The target is acylphosphatase from Planctomycetota.

Target sequence: MERRRVLYAGRVQGVGFRYTAERLAGAYPISGYVKNLADGRVELEAQGMGSDLDAFVDRLGLEMGGKIASATRSDLPVREGESGFEIRY

Starting antibody Fv, numbered sequentially along each chain: VH: EVQLVQSGAEVKKPGASVKVSCKASGYNFSSHFMHWVRQAPGQGLEWIGGIFPEVSKTFYRRKFQGRVTMTADTSTSTVYMELSSLRSEDTAVYYCARFRFIYAIYDYWGQGTLVTVSS VL: DVQVTQSPSSLSASVGDRVTITCRSSESVDSNGDVSALSWYLHKPGKAPQLLIYEASTLQSGVPDRFSGSGSGTDFTLTISSLQPEDFATYYCQQRQDWLFTFGQGTKVEIK

Computed backbone of the complex, before any changes:
């Protein structure tokens, strides 16, 4: 069980990124959120088994890859009691 | 413990086709890109194309468009690359490699498959 | 068509030398801010390529810190601060632009 943050940059806001992330997340046993940042990036936090997180991120890359210029990844502490994957505002 | 194991060396005549396999283990095969990269003798590495197995979405370098076909069998966790209308310049070692799009890296590679095209 | 050109194509060096290899792309590599979709690989005959640097400057886990990468836009550099016997190999940069994945032609580092 691990938690990761990914900060996506590029043409990532106003293009259905958050909706797509939420939809795809439903196919994986992960929890977390996706959120637009004021600086134009998209913040994604996801929690689950490392292999499920890797698969989710690559699947999102397939769908949104033409809009992603770069991404910054970091590890975070696991949050107890988190369920589901949601869009935050 | 991710492993990519490729089929053995092939010798082909010009005009024939070759189909190289790459069997994956140790990860969620269907949800990761698999690319093919080759190296001809005395040449550098050359990206051929890739596939995302879950939806069979393929991406081919323009140079190979029309001659290459990549397929995946999720029940056996195997990717295939078929190259047709072979020429002597297609002689190369062919690698499969797992590609991480977001990092733009190849994190695991197969052992390589030598394909020799000669009369 | 994106062209990726490395300089030099080959070089001869001695153990302990500082080695610098450059990579130039004909178009800007996918990037935002300081992060660029540009990687460096080491390749020895009979072995699969080995990742050294990704995102232009991030050192891959297990790679010695004598390797470093820098650059942005179209111009990138791999530096080996003190060449070791195991570093004699061919080095490739590799970049992503949209759905195009292009290797440089390679730089062969040979023992003098």
């Amino acid at each position: 069980m691990e938690r990761r943050r990914v900060l996506y940059a590029g043409r990532v806001q106003g293009v259905g990124f958050r909706y797509t992330a939420e939809r795809l997340a439903g196919a994986y046993p992960i929890s977390g959120y996706v959120k637009n940042l004021a600086d134009g990036r998209v913040e994604l936090e996801a929690q689950g088994m490392g292999s499920d997180l890797d698969a989710f991120v690559d699947r999102l890359g397939l769908e949104m890859g033409g809009k992603i210029a770069s991404a910054t990844r970091s590890d975070l502490p696991v949050r107890e009691g988190e369920s589901g994957f949601e869009i935050r505002y | 413990e991710v492993q990519l194991v490729q089929s053995g060396a092939e010798v082909k005549k010009p005009g024939a086709s070759v189909k190289v396999s790459c069997k994956a283990s140790g990860y969620n095969f269907s949800s990761h890109f698999m690319h093919w990269v080759r190296q001809a003798p005395g040449q550098g590495l050359e990206w051929i194309g890739g596939i995302f197995p879950e939806v069979s979405k393929t991406f081919y370098r323009r140079k190979f468009q029309g001659r290459v076909t990549m397929t995946a069998d999720t029940s056996t966790s195997t990717v295939y690359m078929e190259l047709s209308s072979l020429r002597s310049e297609d002689t190369a070692v062919y690698y499969c490699a797992r590609f991480r799009f977001i990092y733009a890296i190849y994190d695991y590679w197969g052992q390589g498959t030598l394909v020799t095209v000669s009369s | 068509d994106v062209q990726v050109t490395q300089s030099p194509s080959s070089l001869s060096a001695s153990v302990g030398d500082r080695v610098t290899i450059t990579c130039r792309s004909s178009e800007s590599v996918d990037s935002n801010g300081d992060v660029s979709a540009l990687s460096w690989y080491l390749h020895k005959p009979g072995k699969a390529p080995q990742l050294l640097i990704y995102e232009a400057s991030t050192l891959q886990s297990g790679v010695p810190d004598r390797f470093s990468g820098s650059g942005s836009g179209t111009d990138f550099t791999l530096t080996i601060s003190s060449l070791q016997p195991e570093d004699f190999a061919t080095y490739y940069c590799q970049q992503r632009q949209d759905w195009l994945f292009t290797f440089g032609q390679g730089t062969k580092v040979e023992i003098k």

All structures and effects on binding described here are computed predictions, not measurements.

## Trial 1: Asn28 and Ile102

What follows from changing heavy-chain asparagine 28 to valine and isoleucine 102 to serine?

Predicted binding is essentially unchanged, so the starting design stays. Position 28 loses a marginal contact with target Ala55. Ile102 rests against target Val6, Tyr8, Val57, Ala71 and Arg73, a patch the small, polar serine only grazes. The contacts do not explain why this loss is tolerated.

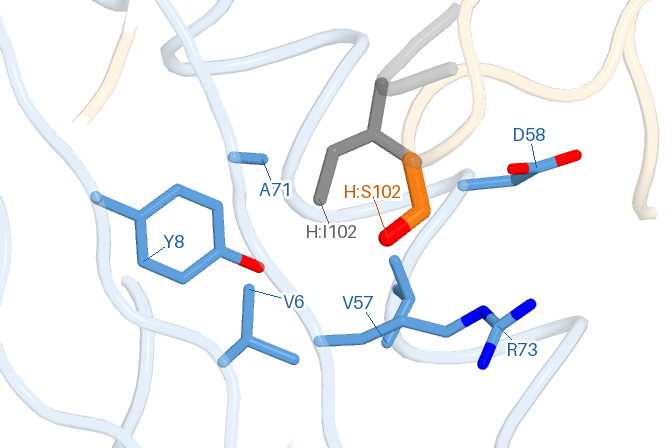
Heavy-chain isoleucine 102 (gray) to serine (orange), with target Val6, Tyr8, Val57, Ala71 and Arg73 in blue. Dashes in these pictures mark polar contacts in a single prediction; only those that persist from model to model count as bonds in the text.

## Trial 2: Val55 and Tyr103

How does heavy-chain valine 55 to serine fare alongside heavy-chain tyrosine 103 to tryptophan?

The modelled interface deteriorates sharply. Val55 originally skims target Arg59 and Leu62, and Tyr103 lies against target Arg73. The variant cannot be placed reliably, and either the added polarity or the larger ring could be responsible.

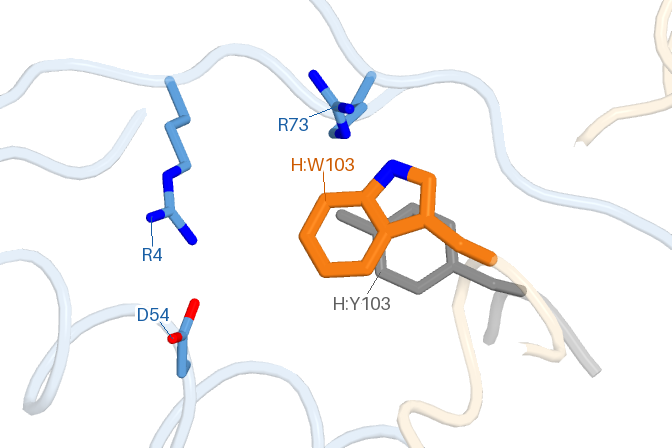
Heavy-chain tyrosine 103 to tryptophan, with target Arg4, Asp54 and Arg73.

## Trial 3: Ser31 and Phe101

What about heavy-chain serine 31 to phenylalanine with heavy-chain phenylalanine 101 to proline?

The pair is predicted to bind far worse, with no dependable pose. Beforehand, Ser31 touches target Ala55 and Phe101 covers target Gly61 and Gly65. Proline removes an aromatic surface and constrains the loop, but the new bulk at 31 may also matter.

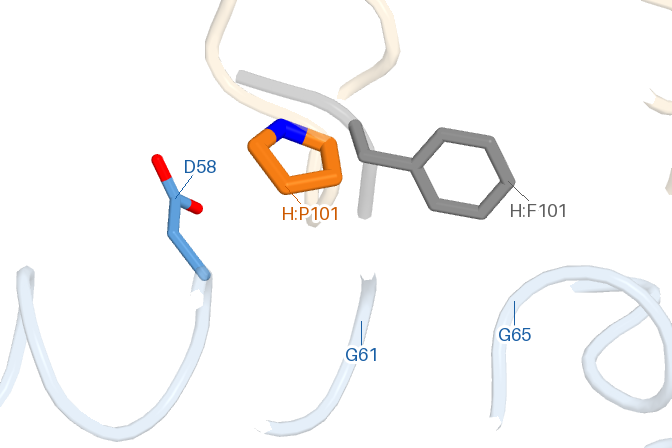
Heavy-chain phenylalanine 101 to proline, overlaid on the earlier pose, with target Asp58, Gly61 and Gly65.

## Trial 4: Phe33

What does heavy-chain phenylalanine 33 to leucine do?

It is computed to be highly unfavorable. The ring meets target Leu62, and without it the binding arrangement becomes uncertain. Since leucine is also hydrophobic, size or flatness probably counts here.

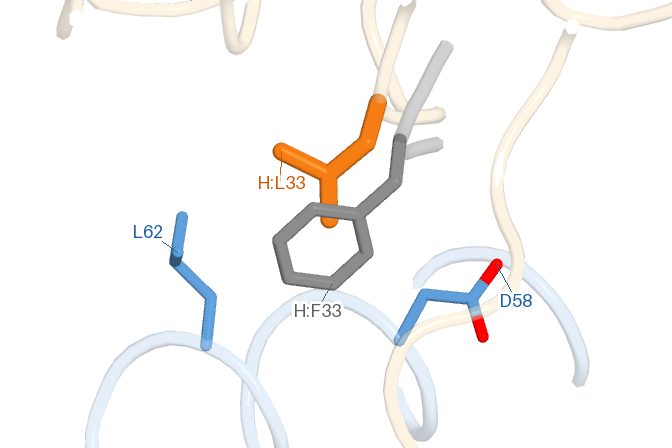
Heavy-chain phenylalanine 33 to leucine, with target Asp58 and Leu62.

## Trial 5: Ser31 in both chains

What comes of heavy-chain serine 31 to arginine plus light-chain serine 31 to leucine?

The modelled interface improves, and both substitutions enter the best design so far. Arginine keeps the contact with target Ala55 and reaches Tyr28, while leucine settles against target Ala69, which serine only brushes. Heavy-chain His32 also gains contact with target Ala55. The longer side chains plausibly bury more surface, though neither can be credited alone.

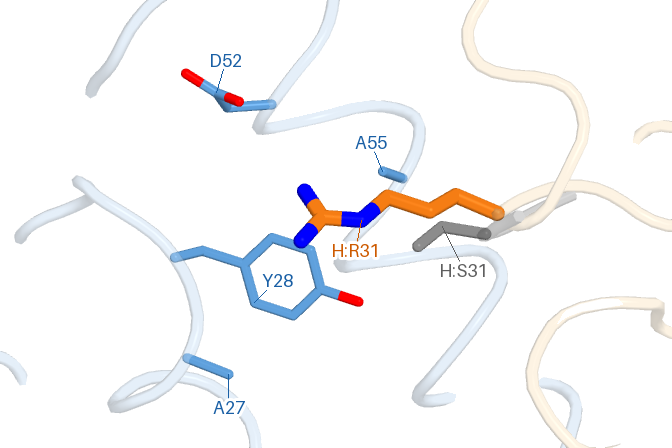
Heavy-chain serine 31 to arginine, with target Tyr28 and Ala55.

## Trial 6: Phe52

How does the design respond to heavy-chain phenylalanine 52 to tyrosine?

Predicted binding is weaker. Both rings contact target Asp58, Arg59 and Leu62, so packing offers no clear explanation. The hydroxyl may be costly to bury, and heavy-chain Arg100 now approaches the similarly charged target Arg4.

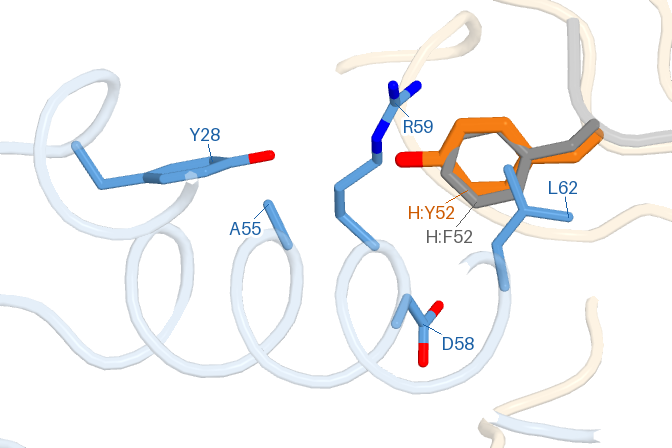
Heavy-chain phenylalanine 52 to tyrosine, with target Asp58, Arg59 and Leu62.

## Trial 7: Arg31

What is the effect of heavy-chain arginine 31 to glutamine?

The variant is predicted to bind worse. Glutamine retains the contacts with target Tyr28 and Ala55 and even adds a hydrogen bond to Tyr28. Arginine's charge may better suit this acidic stretch of the target.

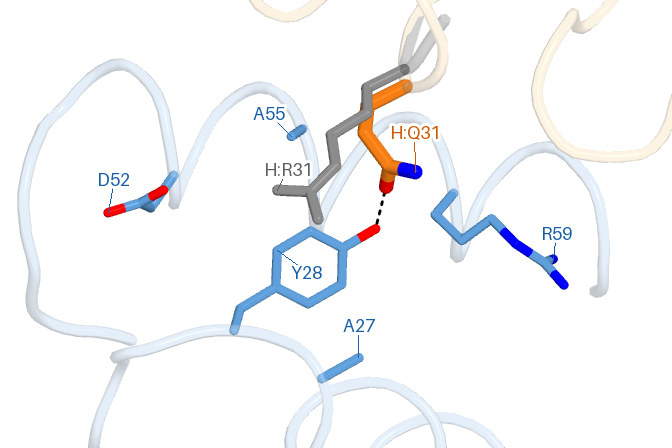
Heavy-chain arginine 31 to glutamine, with target Tyr28, Asp52 and Ala55.

## Trial 8: Lys57

How does heavy-chain lysine 57 to methionine turn out?

Predicted binding is much weaker, and the pose is unresolved. Lysine leans on target Leu62, a contact methionine could seemingly supply too. The charged tip may therefore matter, although no salt bridge to the target accounts for it.

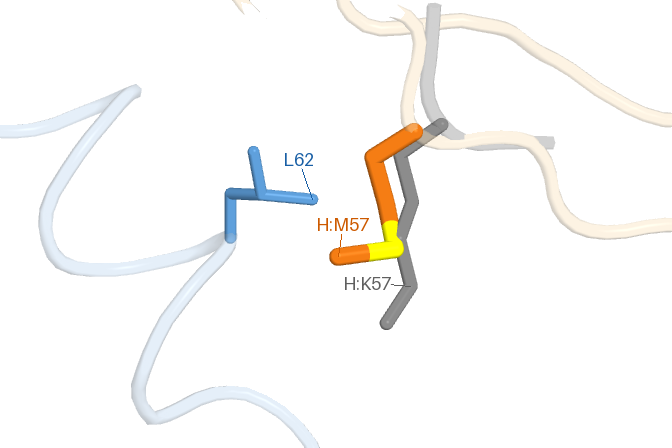
Heavy-chain lysine 57 to methionine, with target Leu62.

## Trial 9: Phe101

What happens on changing heavy-chain phenylalanine 101 to threonine?

The modelled interface deteriorates greatly. Threonine keeps the backbone hydrogen bond to target Asp58 and adds another, but gives up packing against target Gly61, Gly65 and Ile68. Heavy-chain Phe33 also loses contact with target Asp58. The glycines leave an open helix face that a broad ring probably covers far better.

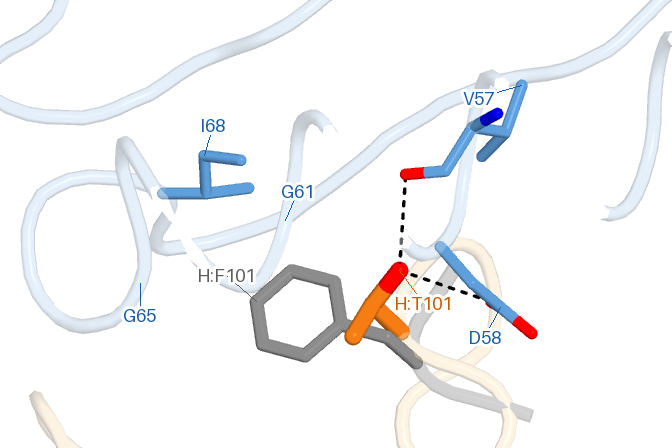
Heavy-chain phenylalanine 101 to threonine, with target Asp58, Gly61, Gly65 and Ile68.

## Trial 10: Arg100

Where does heavy-chain arginine 100 to glycine lead?

The substitution is computed to be very unfavorable. Arginine lies against target Asp54 and forms a salt bridge with it, whereas the glycine variant finds no reliable placement. Lost charge pairing and a looser loop are both plausible causes.

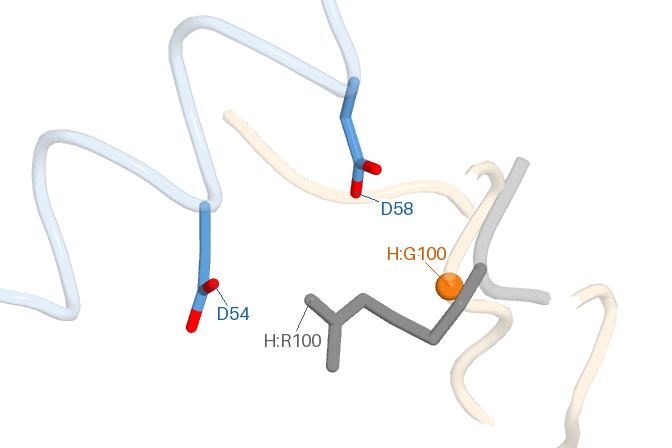
Heavy-chain arginine 100 to glycine, with target Asp54 and Asp58.

## Trial 11: Phe59

What results from heavy-chain phenylalanine 59 to serine?

Predicted binding holds about level, and the substitution is not kept. Serine loses the ring's contact with target Leu62. Several other binder residues surround that leucine, which may make this ring dispensable.

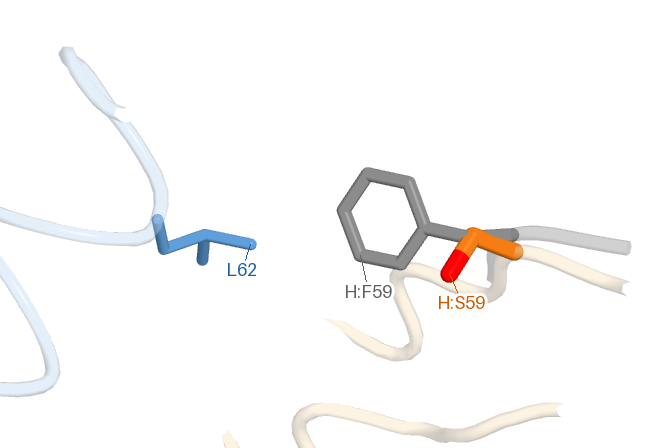
Heavy-chain phenylalanine 59 to serine, with target Leu62.

## Trial 12: Val55

How does heavy-chain valine 55 to aspartate compare with the best design so far?

It is predicted to bind far worse and has no trustworthy pose. Valine only lightly touches target Arg59 and Leu62. Aspartate might in principle pair with that arginine, but a charge beside the leucine and heavy-chain Glu54 may cost more than it returns.

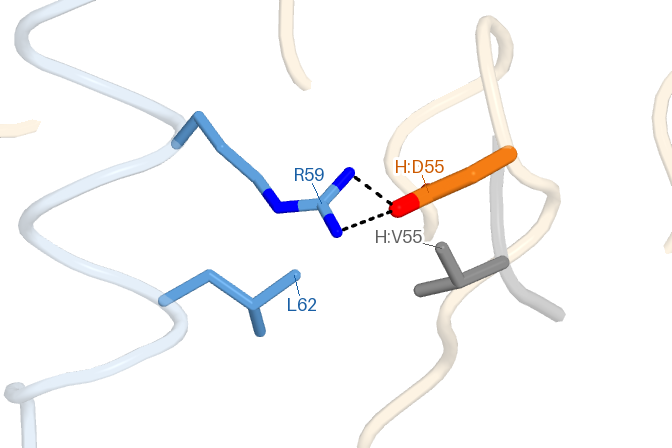
Heavy-chain valine 55 to aspartate, with target Arg59 and Leu62.

## Trial 13: Asp98

What does light-chain aspartate 98 to glycine bring?

Predicted binding is stronger, making this the best design so far. A faint contact shifts from target Gly66 to Gly65, and light-chain Arg96 gains a hydrogen bond to the target Gly65 backbone. Glycine may let the loop settle more comfortably.

That apparently outweighs some heavy-chain costs: Glu54 loses its salt bridge to target Arg59, while Arg100 loses packing against target Asp54 and nears target Arg4.

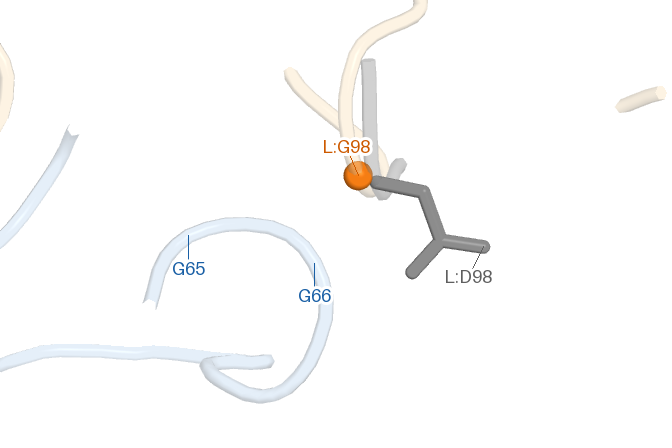
Light-chain aspartate 98 to glycine, with target Gly65 and Gly66.

## Trial 14: Phe101

With light-chain Gly98 in place, how does heavy-chain phenylalanine 101 to threonine fare?

It is again computed to be strongly unfavorable, this time leaving the pose uncertain. Here the ring contacts target Asp58, Gly61, Gly65 and Ile68. The same outcome in two backgrounds suggests that threonine is too small to replace it.

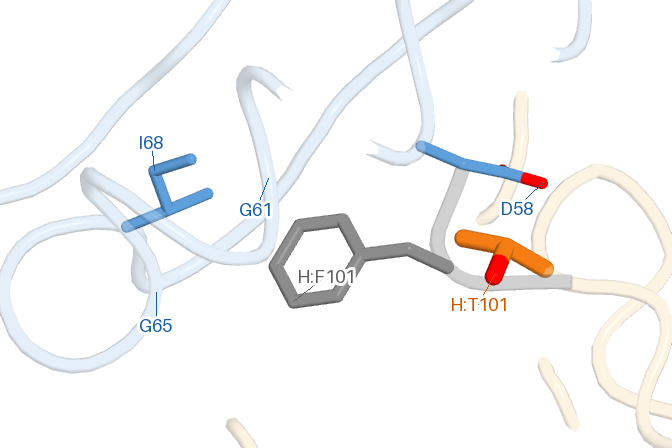
Heavy-chain phenylalanine 101 to threonine, with target Asp58, Gly61, Gly65 and Ile68.

## Trial 15: Glu54

What follows from heavy-chain glutamate 54 to aspartate?

The modelled interface is about as good as before, so glutamate stays. By now it only grazes target Tyr28 and Arg59, and there is probably little to lose when the shorter aspartate falls out of reach. Heavy-chain Arg100 also moves away from target Arg4, without evident net benefit.

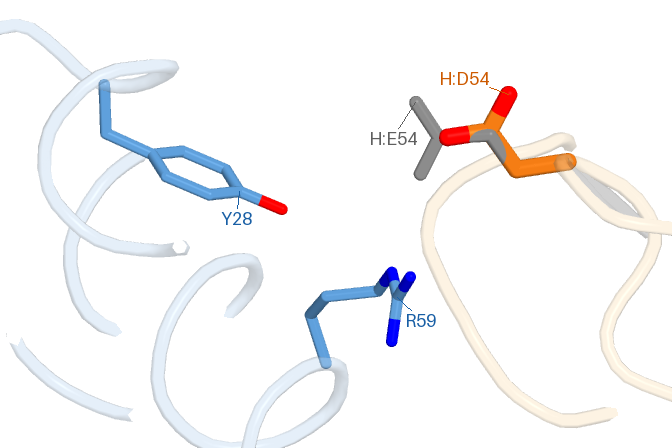
Heavy-chain glutamate 54 to aspartate, with target Tyr28 and Arg59.

## Trial 16: His32

What is the outcome of heavy-chain histidine 32 to serine?

The modelled interface improves greatly, and serine is carried forward. Histidine touches target Asp54 and Ala55 and hydrogen-bonds to Asp58, which serine scarcely reaches. However, heavy-chain Arg100 now forms a salt bridge with target Asp58 and leaves target Arg4.

Heavy-chain Ile102 also trades target Val57 for Thr72 and Arg73, and heavy-chain Phe101 stops packing against target Asp58. The smaller residue seems to give its neighbors room for better charge pairing.

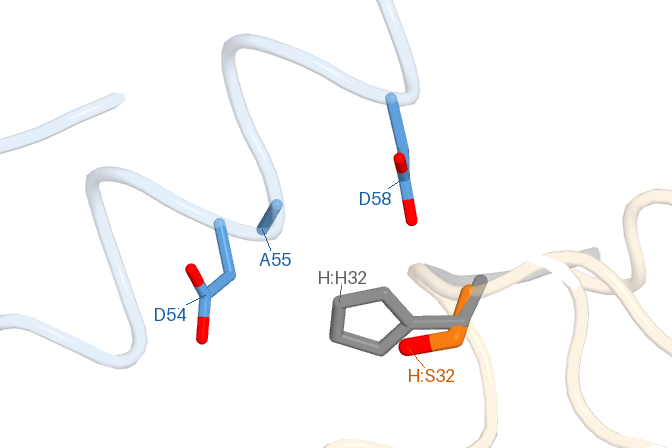
Heavy-chain histidine 32 to serine, with target Asp54, Ala55 and Asp58.

## Trial 17: Arg96

How does the design respond to light-chain arginine 96 to glycine?

Predicted binding becomes much weaker. Arginine's hydrogen bonds to the target backbone at Gly65 and Ile68 disappear, and light-chain Trp99 loses contact with target Gly61 and Leu62. Arginine probably anchors this loop at the end of the target helix.

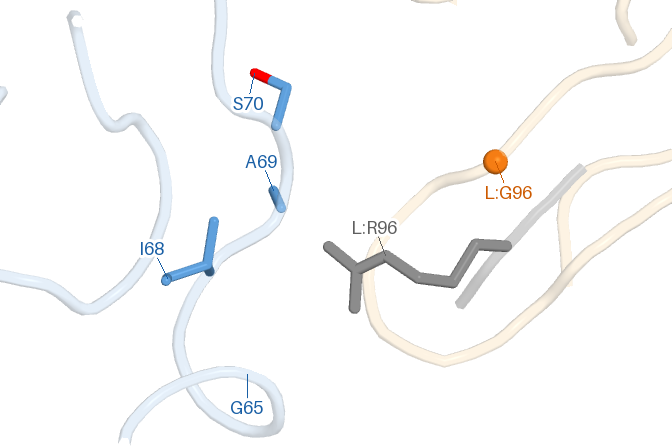
Light-chain arginine 96 to glycine, with target Gly65 and Ile68.

## What the predictions favor

The best design overall comes from trial 16 and is predicted to bind far better than the start. It carries heavy-chain serine 31 to arginine and histidine 32 to serine, plus light-chain serine 31 to leucine and aspartate 98 to glycine.

Final sequence: VH: EVQLVQSGAEVKKPGASVKVSCKASGYNFSRSFMHWVRQAPGQGLEWIGGIFPEVSKTFYRRKFQGRVTMTADTSTSTVYMELSSLRSEDTAVYYCARFRFIYAIYDYWGQGTLVTVSS VL: DVQVTQSPSSLSASVGDRVTITCRSSESVDLNGDVSALSWYLHKPGKAPQLLIYEASTLQSGVPDRFSGSGSGTDFTLTISSLQPEDFATYYCQQRQGWLFTFGQGTKVEIK

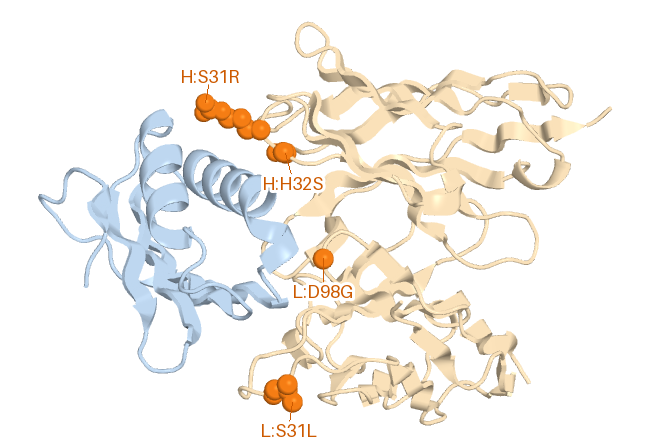
The final complex, with the target pale blue, the binder pale orange and side chains that differ from the start as orange spheres.

The predictions favor aromatic cover for the target helix: heavy-chain Phe33 and Phe52 around target Asp58 and Leu62, and heavy-chain Phe101 over target Gly61 and Gly65, with light-chain Trp99 alongside. They also favor positive side chains: heavy-chain Arg100 by target Asp54 and Asp58, heavy-chain Arg31 by target Tyr28, heavy-chain Lys57 by target Leu62, and light-chain Arg96 for backbone hydrogen bonds.

Small residues are preferred at heavy-chain 32 and light-chain 98. Heavy-chain Ile102 and Tyr103 meet the target strand from Ala71 to Arg73, though neither is varied alone, and heavy-chain 54 and 59 tolerate the substitutions tried.

For predicted binding, avoid shrinking heavy-chain Phe33 or Phe101, adding a hydroxyl to heavy-chain Phe52, placing an acid at heavy-chain 55, or removing those positive side chains.